Q: The target is the methylated-DNA-[protein]-cysteine S-methyltransferase DNA binding domain-containing protein from Candidatus Aenigmatarchaeota archaeon.

Target sequence: MSFPEKVFSLLAQIPPSKVTTYAELARAAGRPKAWRWVGRILSQNSEPDKYPCYKVVKSDGTLGGYSRGLNEKMRRLEKEGIKTKNKRVDLNKHFHKFK

Starting minibinder: QFDESEIFDAFLRFYRRNRRLRRVSPRREATSFARVFIRNRRRRGLTEATVTAAETEAIIDLAVEQARWFRRVGRRLD

The two are predicted to dock like this:
Amino acid sequence: MSFPEKVFSLLAQIPPSKVTTYAELARAAGRPKAWRWVGRILSQNSEPDKYPCYKVVKSDGTLGGYSRGLNEKMRRLEKEGIKTKNKRVDLNKHFHKFK
Amino acid sequence: QFDESEIFDAFLRFYRRNRRLRRVSPRREATSFARVFIRNRRRRGLTEATVTAAETEAIIDLAVEQARWFRRVGRRLD
């Protein structure tokens, strides 16, 4: 499986009401230092209902970008019970670490 | 000794500047990139004078995967 395919496969595994980070996604996909490539892969995602790229945030909990805009990212996260106060997610509550 | 995010940024710049190389195999494009990347880092003193064959091959293998992906996503990267 290619690195982009691994990234999308991992996105689909994020449980309800959880988020992950660009760095954790890169690690779990087998290239722990390729977090910039992960960001670019996510920016090309045309299927956010199947591959929930809106559930990926920066390691400090800040939201980062989203292809459909930050307001839509916050709306989708809030729909799952994930508060986005001050454009930040509480990673202590919501972080998902892959195996 | 090489940062994969640095390689990604460098290869994206190389890809944008060398449109003719998109017509050759991904491996030939990646090999051309790797030679330039390593040479530029040596010139700047940012890597050891000796880069092993295994390290060079790792850069090429990563860049091949990136080249295939860049070509698939197309002009959105230009």
């Amino acid at each position: 499986m290619s690195f982009p395919e691994k990234v999308f496969s991992l996105l689909a595994q994020i449980p309800p009401s959880k988020v992950t980070t660009y760095a954790e996604l890169a690690r779990a996909a087998g290239r722990p230092k390729a977090w910039r490539w992960v960001g670019r892969i996510l920016s090309q995602n045309s299927e956010p209902d199947k591959y929930p790229c809106y559930k990926v945030v920066k390691s400090d909990g800040t939201l980062g970008g989203y292809s459909r805009g930050l307001n839509e990212k916050m709306r989708r996260l809030e729909k799952e019970g994930i508060k986005t106060k001050n454009k930040r997610v509480d990673l202590n509550k919501h972080f998902h670490k892959f195996k | 000794q090489f940062d994969e995010s640095e390689i990604f940024d460098a290869f994206l710049r190389f890809y944008r500047r060398n449109r003719r190389l998109r017509r050759v195999s991904p491996r030939r494009e990646a090999t051309s990139f790797a030679r330039v990347f390593i040479r530029n880092r040596r010139r700047r003193g940012l890597t050891e004078a000796t880069v092993t064959a295994a390290e060079t091959e790792a850069i090429i293998d990563l860049a091949v995967e990136q080249a295939r992906w860049f070509r698939r996503v197309g002009r959105r990267l230009d």

A: All structures and outcomes here are computed predictions, untested by experiment.

Q: Does V73A give the binder better predicted affinity than the parent sequence has?

A: No, far poorer. The binder's V73, on helix 4, rests against the target's Q44, and with alanine no reliable complex emerges. The branched side chain probably fills space that a lone methyl cannot.

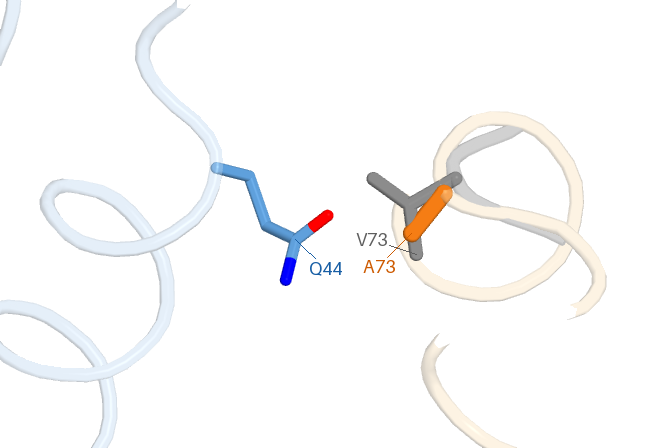
V73A beside target Q44, with the old side chain gray, the new one orange and target residues blue, as in all close-ups. The close-ups each come from a single predicted structure, whose polar contacts are dashed; some don't hold up in repeat predictions, and the text doesn't count them.

Q: Suppose E48R is introduced. Is binding predicted to drop?

A: No, it is predicted to stay about level, so the parent is kept. Neither side chain at this binder loop position makes lasting contact with the target, which may be why reversing the charge matters little.

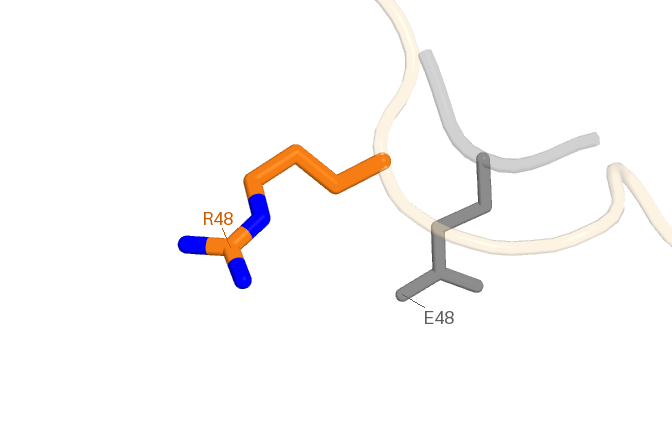
E48R, with the old binder laid onto the new pose and no target residue close enough to draw.

Q: With E4G and L62A together, is the binder expected to attach better?

A: No, far less well. E4, on helix 1, lies against target R31, K33 and A34 and forms a salt bridge with R31, while L62, on helix 4, touches target R31 and W37. Trimming both leaves no dependable pose, and either loss could be responsible.

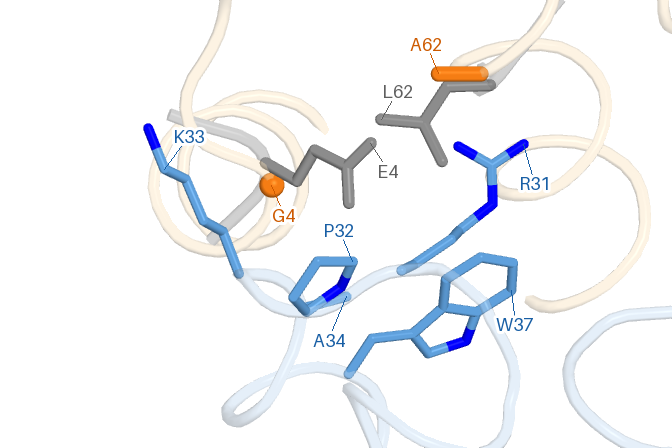
E4G and L62A on the parent's pose, near target R31, K33, A34 and W37.

Q: Is the variant with E4M and F8E a stronger binder in the predictions?

A: No, a much weaker one, with no trustworthy placement. Methionine removes the charge facing target R31. Glutamate replaces F8, a helix 1 ring nestled against target R36, W37 and R40. An acid might seem suited to those arginines, but it gives up broad aromatic contact. The two effects cannot be separated.

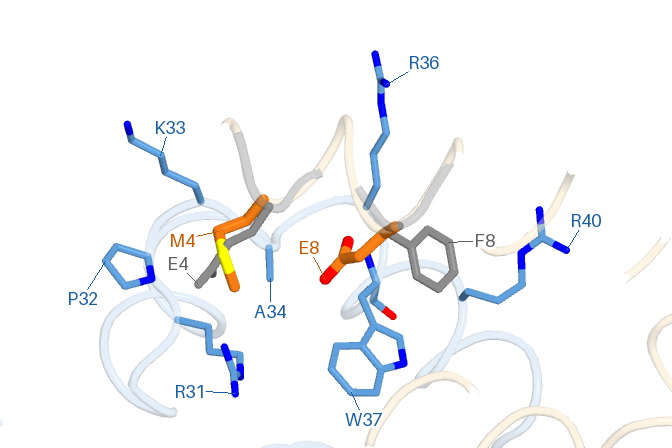
E4M and F8E on the parent's pose, near target R31, K33, R36, W37 and R40.

Q: Does E4Y alone improve the computed affinity?

A: No, it is far poorer, and the binder finds no convincing pose. A bulky neutral ring apparently cannot stand in for the acid beside the target's positively charged R31 and K33.

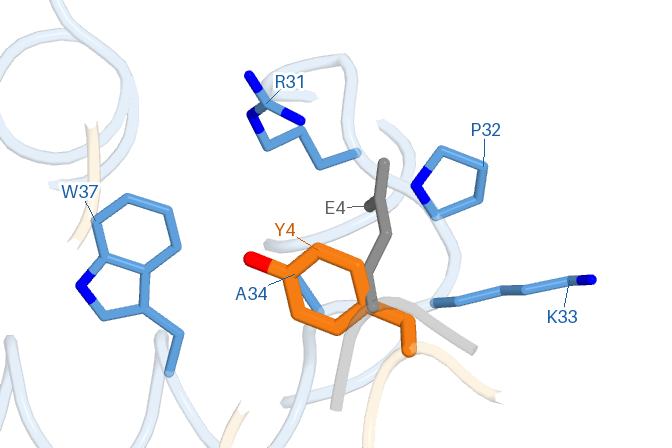
E4Y near target R31, P32, K33 and A34.

Q: If the next step is Q66M, is binding predicted to fall?

A: No, it is predicted to rise, and Q66M enters the parent sequence. Both side chains reach from helix 4 to the target's W37. Flexible, nonpolar methionine probably suits the tryptophan ring better than a polar amide does.

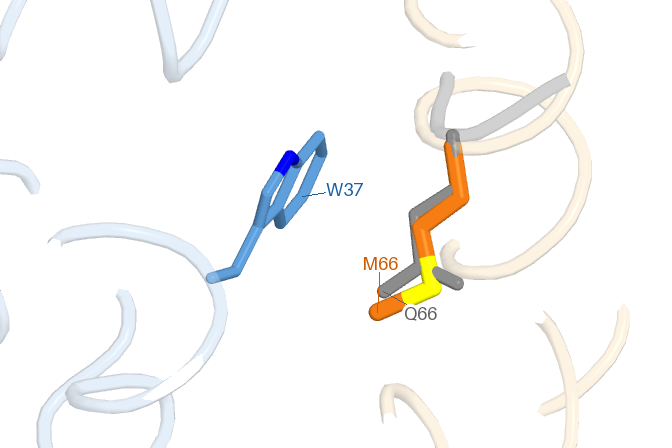
Q66M beside target W37.

Q: After V73T, does the modelled binder attach better?

A: No, less well. Valine in the current parent only grazes target Q44, as does threonine, so the contacts do not explain the loss. Threonine keeps the branched shape but adds a hydroxyl. Taken with V73A, this suggests the position needs both bulk and nonpolar character.

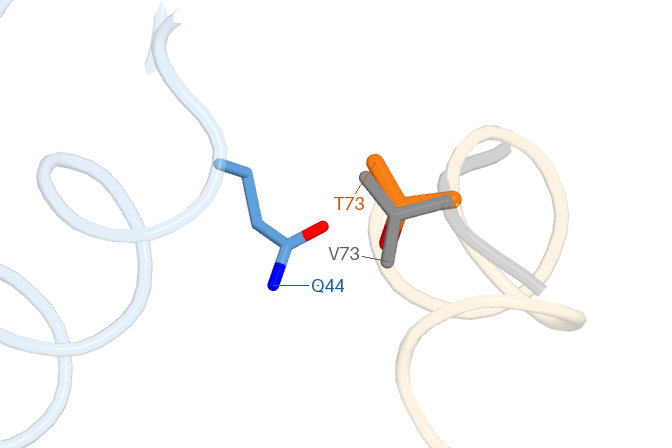
V73T beside target Q44.

Q: Do F8H and E65Q make a stronger predicted binder?

A: No, a far weaker one. H8 still touches target W37 and R40 but loses R36. On helix 4, Q65 keeps the glutamate's hydrogen bond to the backbone of target F3 but loses its salt bridge with R31. The binder's E4 also gives up a hydrogen bond to the target's K33 backbone, and its S5 slips off target W35. Neither substitution can be blamed alone.

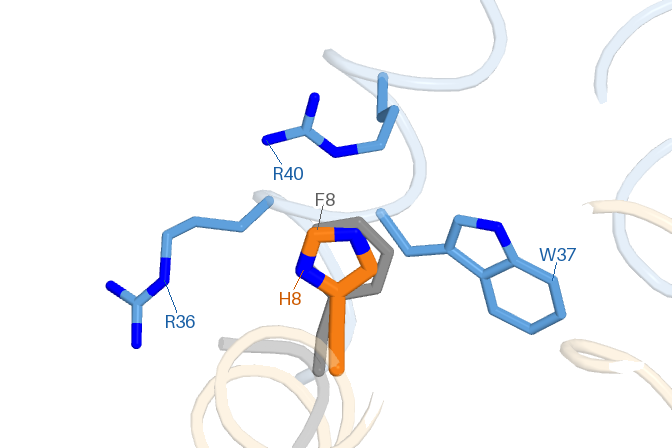
F8H among target R36, W37 and R40.

Q: Does E4D bring better predicted affinity?

A: No, about equal, and the parent keeps E4. Aspartate still touches target K33 and A34, and trades the hydrogen bond to the K33 backbone for a salt bridge with R31. Either acid seems to serve this basic loop.

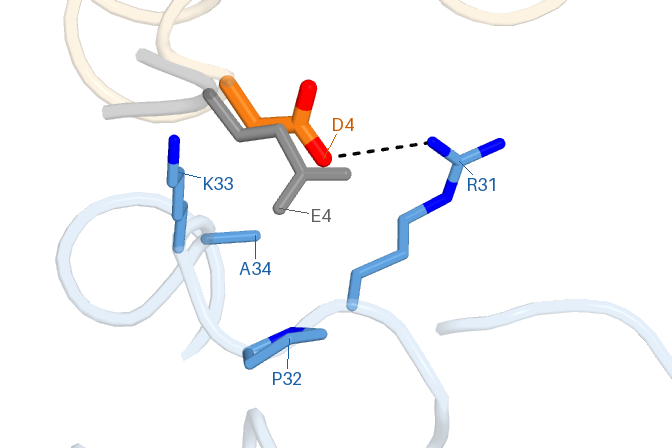
E4D near target R31, K33 and A34.

Q: Assume the binder takes A34S and F70M. Is binding expected to drop?

A: No, it is expected to rise, and both are carried forward. Neither position 34 on helix 3 nor position 70 on helix 4 touches the target consistently, before or after, and the binder's R76 stops resting on target Q44. The contacts do not account for the gain, and neither substitution can take sole credit.

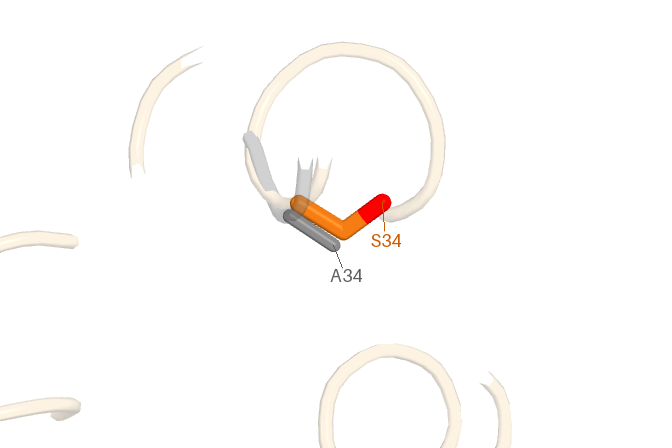
The binder's A34S, with no target residue close enough to draw.

Q: Is the binder predicted to attach better after L77F?

A: No, less well. L77, in the binder's terminal loop, sits against target R40, whereas phenylalanine only brushes it. The binder's R76 settles back against target Q44, but that does not compensate. A rigid ring may fit here less well than leucine.

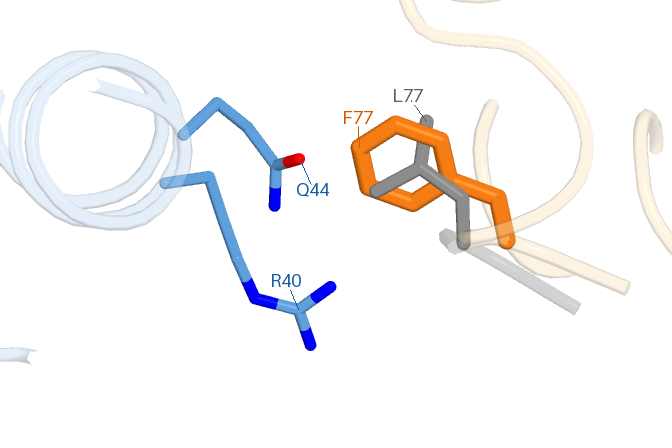
L77F near target R40 and Q44.

Q: Is the D3N variant computed to be a stronger binder?

A: Yes, stronger, and it becomes the parent. In the loop before helix 1, aspartate only skims target K33 and W35, while asparagine lies properly against K33. That closer fit may explain the gain, which comes even though the binder sheds a negative charge and its E4 loses a salt bridge with target R31.

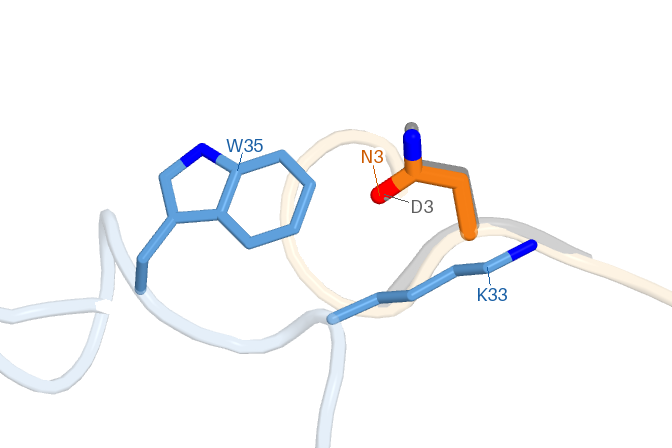
D3N near target K33 and W35.

Q: Does S5E give better modelled affinity than the parent has?

A: No, far poorer. S5, early in helix 1, hydrogen bonds to the backbone of target K33, W35 and R36. Glutamate bonds to W35 and forms a salt bridge with R36, but that backbone network goes. The binder's N3 leaves target K33, and its E4 leaves target A34 while regaining the R31 salt bridge. The long side chain probably disrupts a close fit that new charge pairs cannot replace.

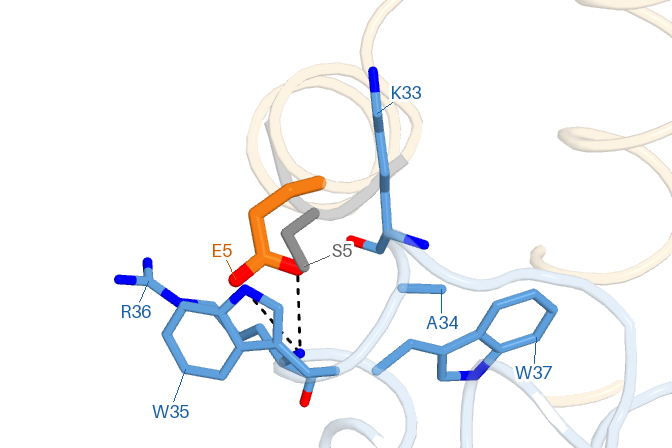
S5E near target K33, W35 and R36.

Q: Suppose F8Y is introduced. Is binding predicted to drop?

A: Yes, it is predicted to drop. Tyrosine touches the same target residues, R36, W37 and R40, so the contacts offer no explanation. The added hydroxyl may be awkward to accommodate there.

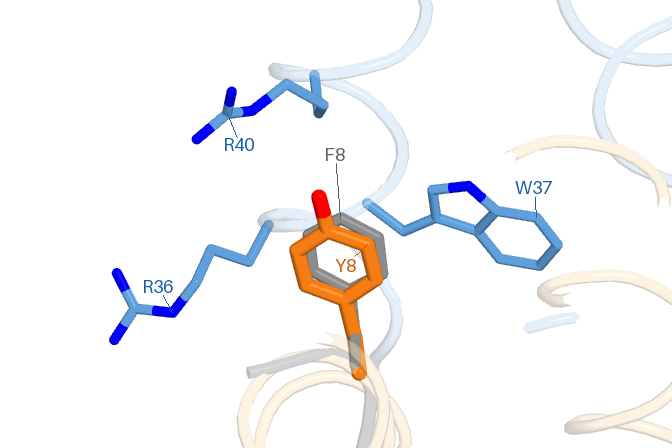
F8Y among target R36, W37 and R40.

Q: With S5N, is the binder expected to attach better?

A: No, less well. Asparagine preserves the bonds to the backbone of target K33, W35 and R36 and adds contact with target A34 and W35. The binder's E4 regains its salt bridge with R31, but N3 again loses target K33. Since both longer side chains displace N3, serine's small size seems to matter.

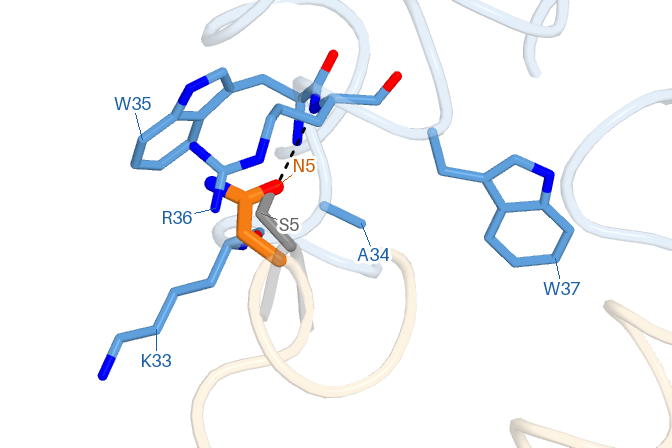
S5N near target K33, A34, W35 and R36.

Q: Is the L77Y variant a stronger predicted binder?

A: No, it is weaker. Tyrosine hydrogen bonds to target R40 but gives up leucine's packing against it. As with phenylalanine, the lost nonpolar fit is the likely cost.

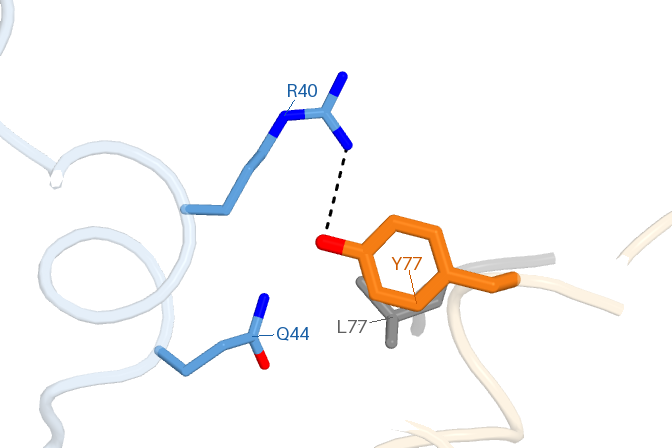
L77Y near target R40 and Q44.

Q: Do E4I and F8W together improve the predicted affinity?

A: No, it is far poorer, with no reliable complex. Isoleucine takes the acid away from target R31 and K33, and tryptophan puts a larger ring against R36, W37 and R40. Lost charge or crowding could each contribute, but this step cannot tell them apart.

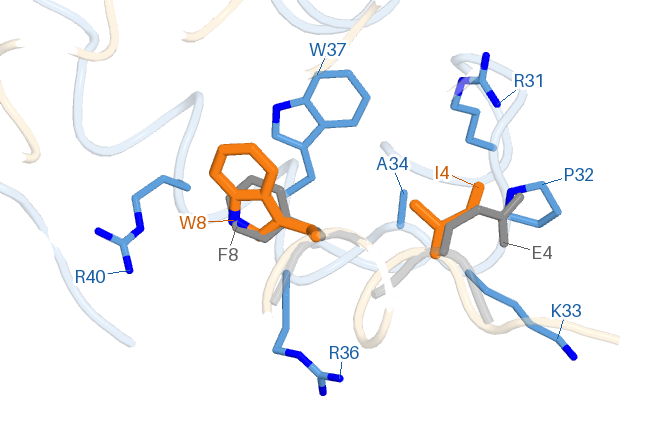
E4I and F8W on the parent's pose, near target R31, K33, R36, W37 and R40.

Q: If E65M is introduced, is binding predicted to fall?

A: Yes, sharply, and no credible pose remains. The binder's E65 accepts a hydrogen bond from the backbone of target F3 and pairs with target R31. Methionine can form neither link, which suggests these polar contacts anchor helix 4.

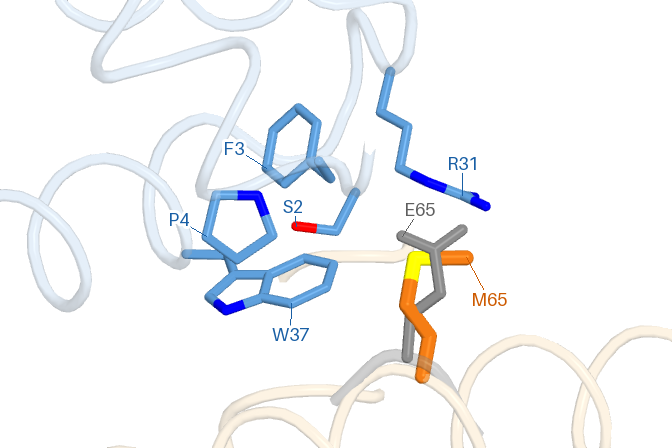
E65M near target F3, P4, R31 and W37.

Q: Which design comes out best overall?

A: The one carrying D3N, A34S, Q66M and F70M. It is predicted to bind far better than the starting design, with a confidently modelled interface.

Final sequence: QFNESEIFDAFLRFYRRNRRLRRVSPRREATSFSRVFIRNRRRRGLTEATVTAAETEAIIDLAVEMARWMRRVGRRLD

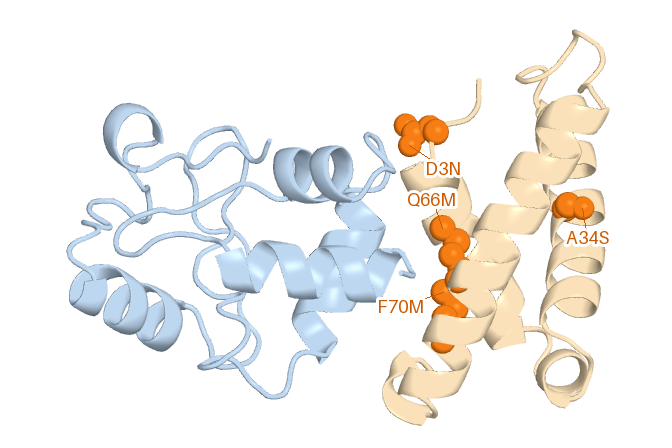
The final complex, with the target pale blue, the binder pale orange and side chains that differ from the start as orange spheres.

Q: What does this target want from a binder?

A: The predictions favor nonpolar side chains around the target's W37 and R40, with acids facing its nearby basic residues. On and just before binder helix 1, that means asparagine at 3 against target K33, glutamate or aspartate at 4, a small serine at 5 bonding to the target backbone, and phenylalanine at 8. On helix 4 and its tail, they favor glutamate at 65 linking target F3 and R31, methionine at 66 on W37, valine at 73 by Q44, and leucine at 77 on R40.

Other binder residues contribute contacts but are never varied alone: D9 pairs with target R36, L62 touches R31 and W37, W69 spans P4, W37, R40, I41 and Q44, and R76 hydrogen bonds to Q44.

The predictions argue against removing the acid at 4 or 65, enlarging 5, replacing the phenylalanine at 8, making 73 smaller or polar, and putting a ring at 77. A new salt bridge or hydrogen bond is not expected to help here when it costs an existing close fit.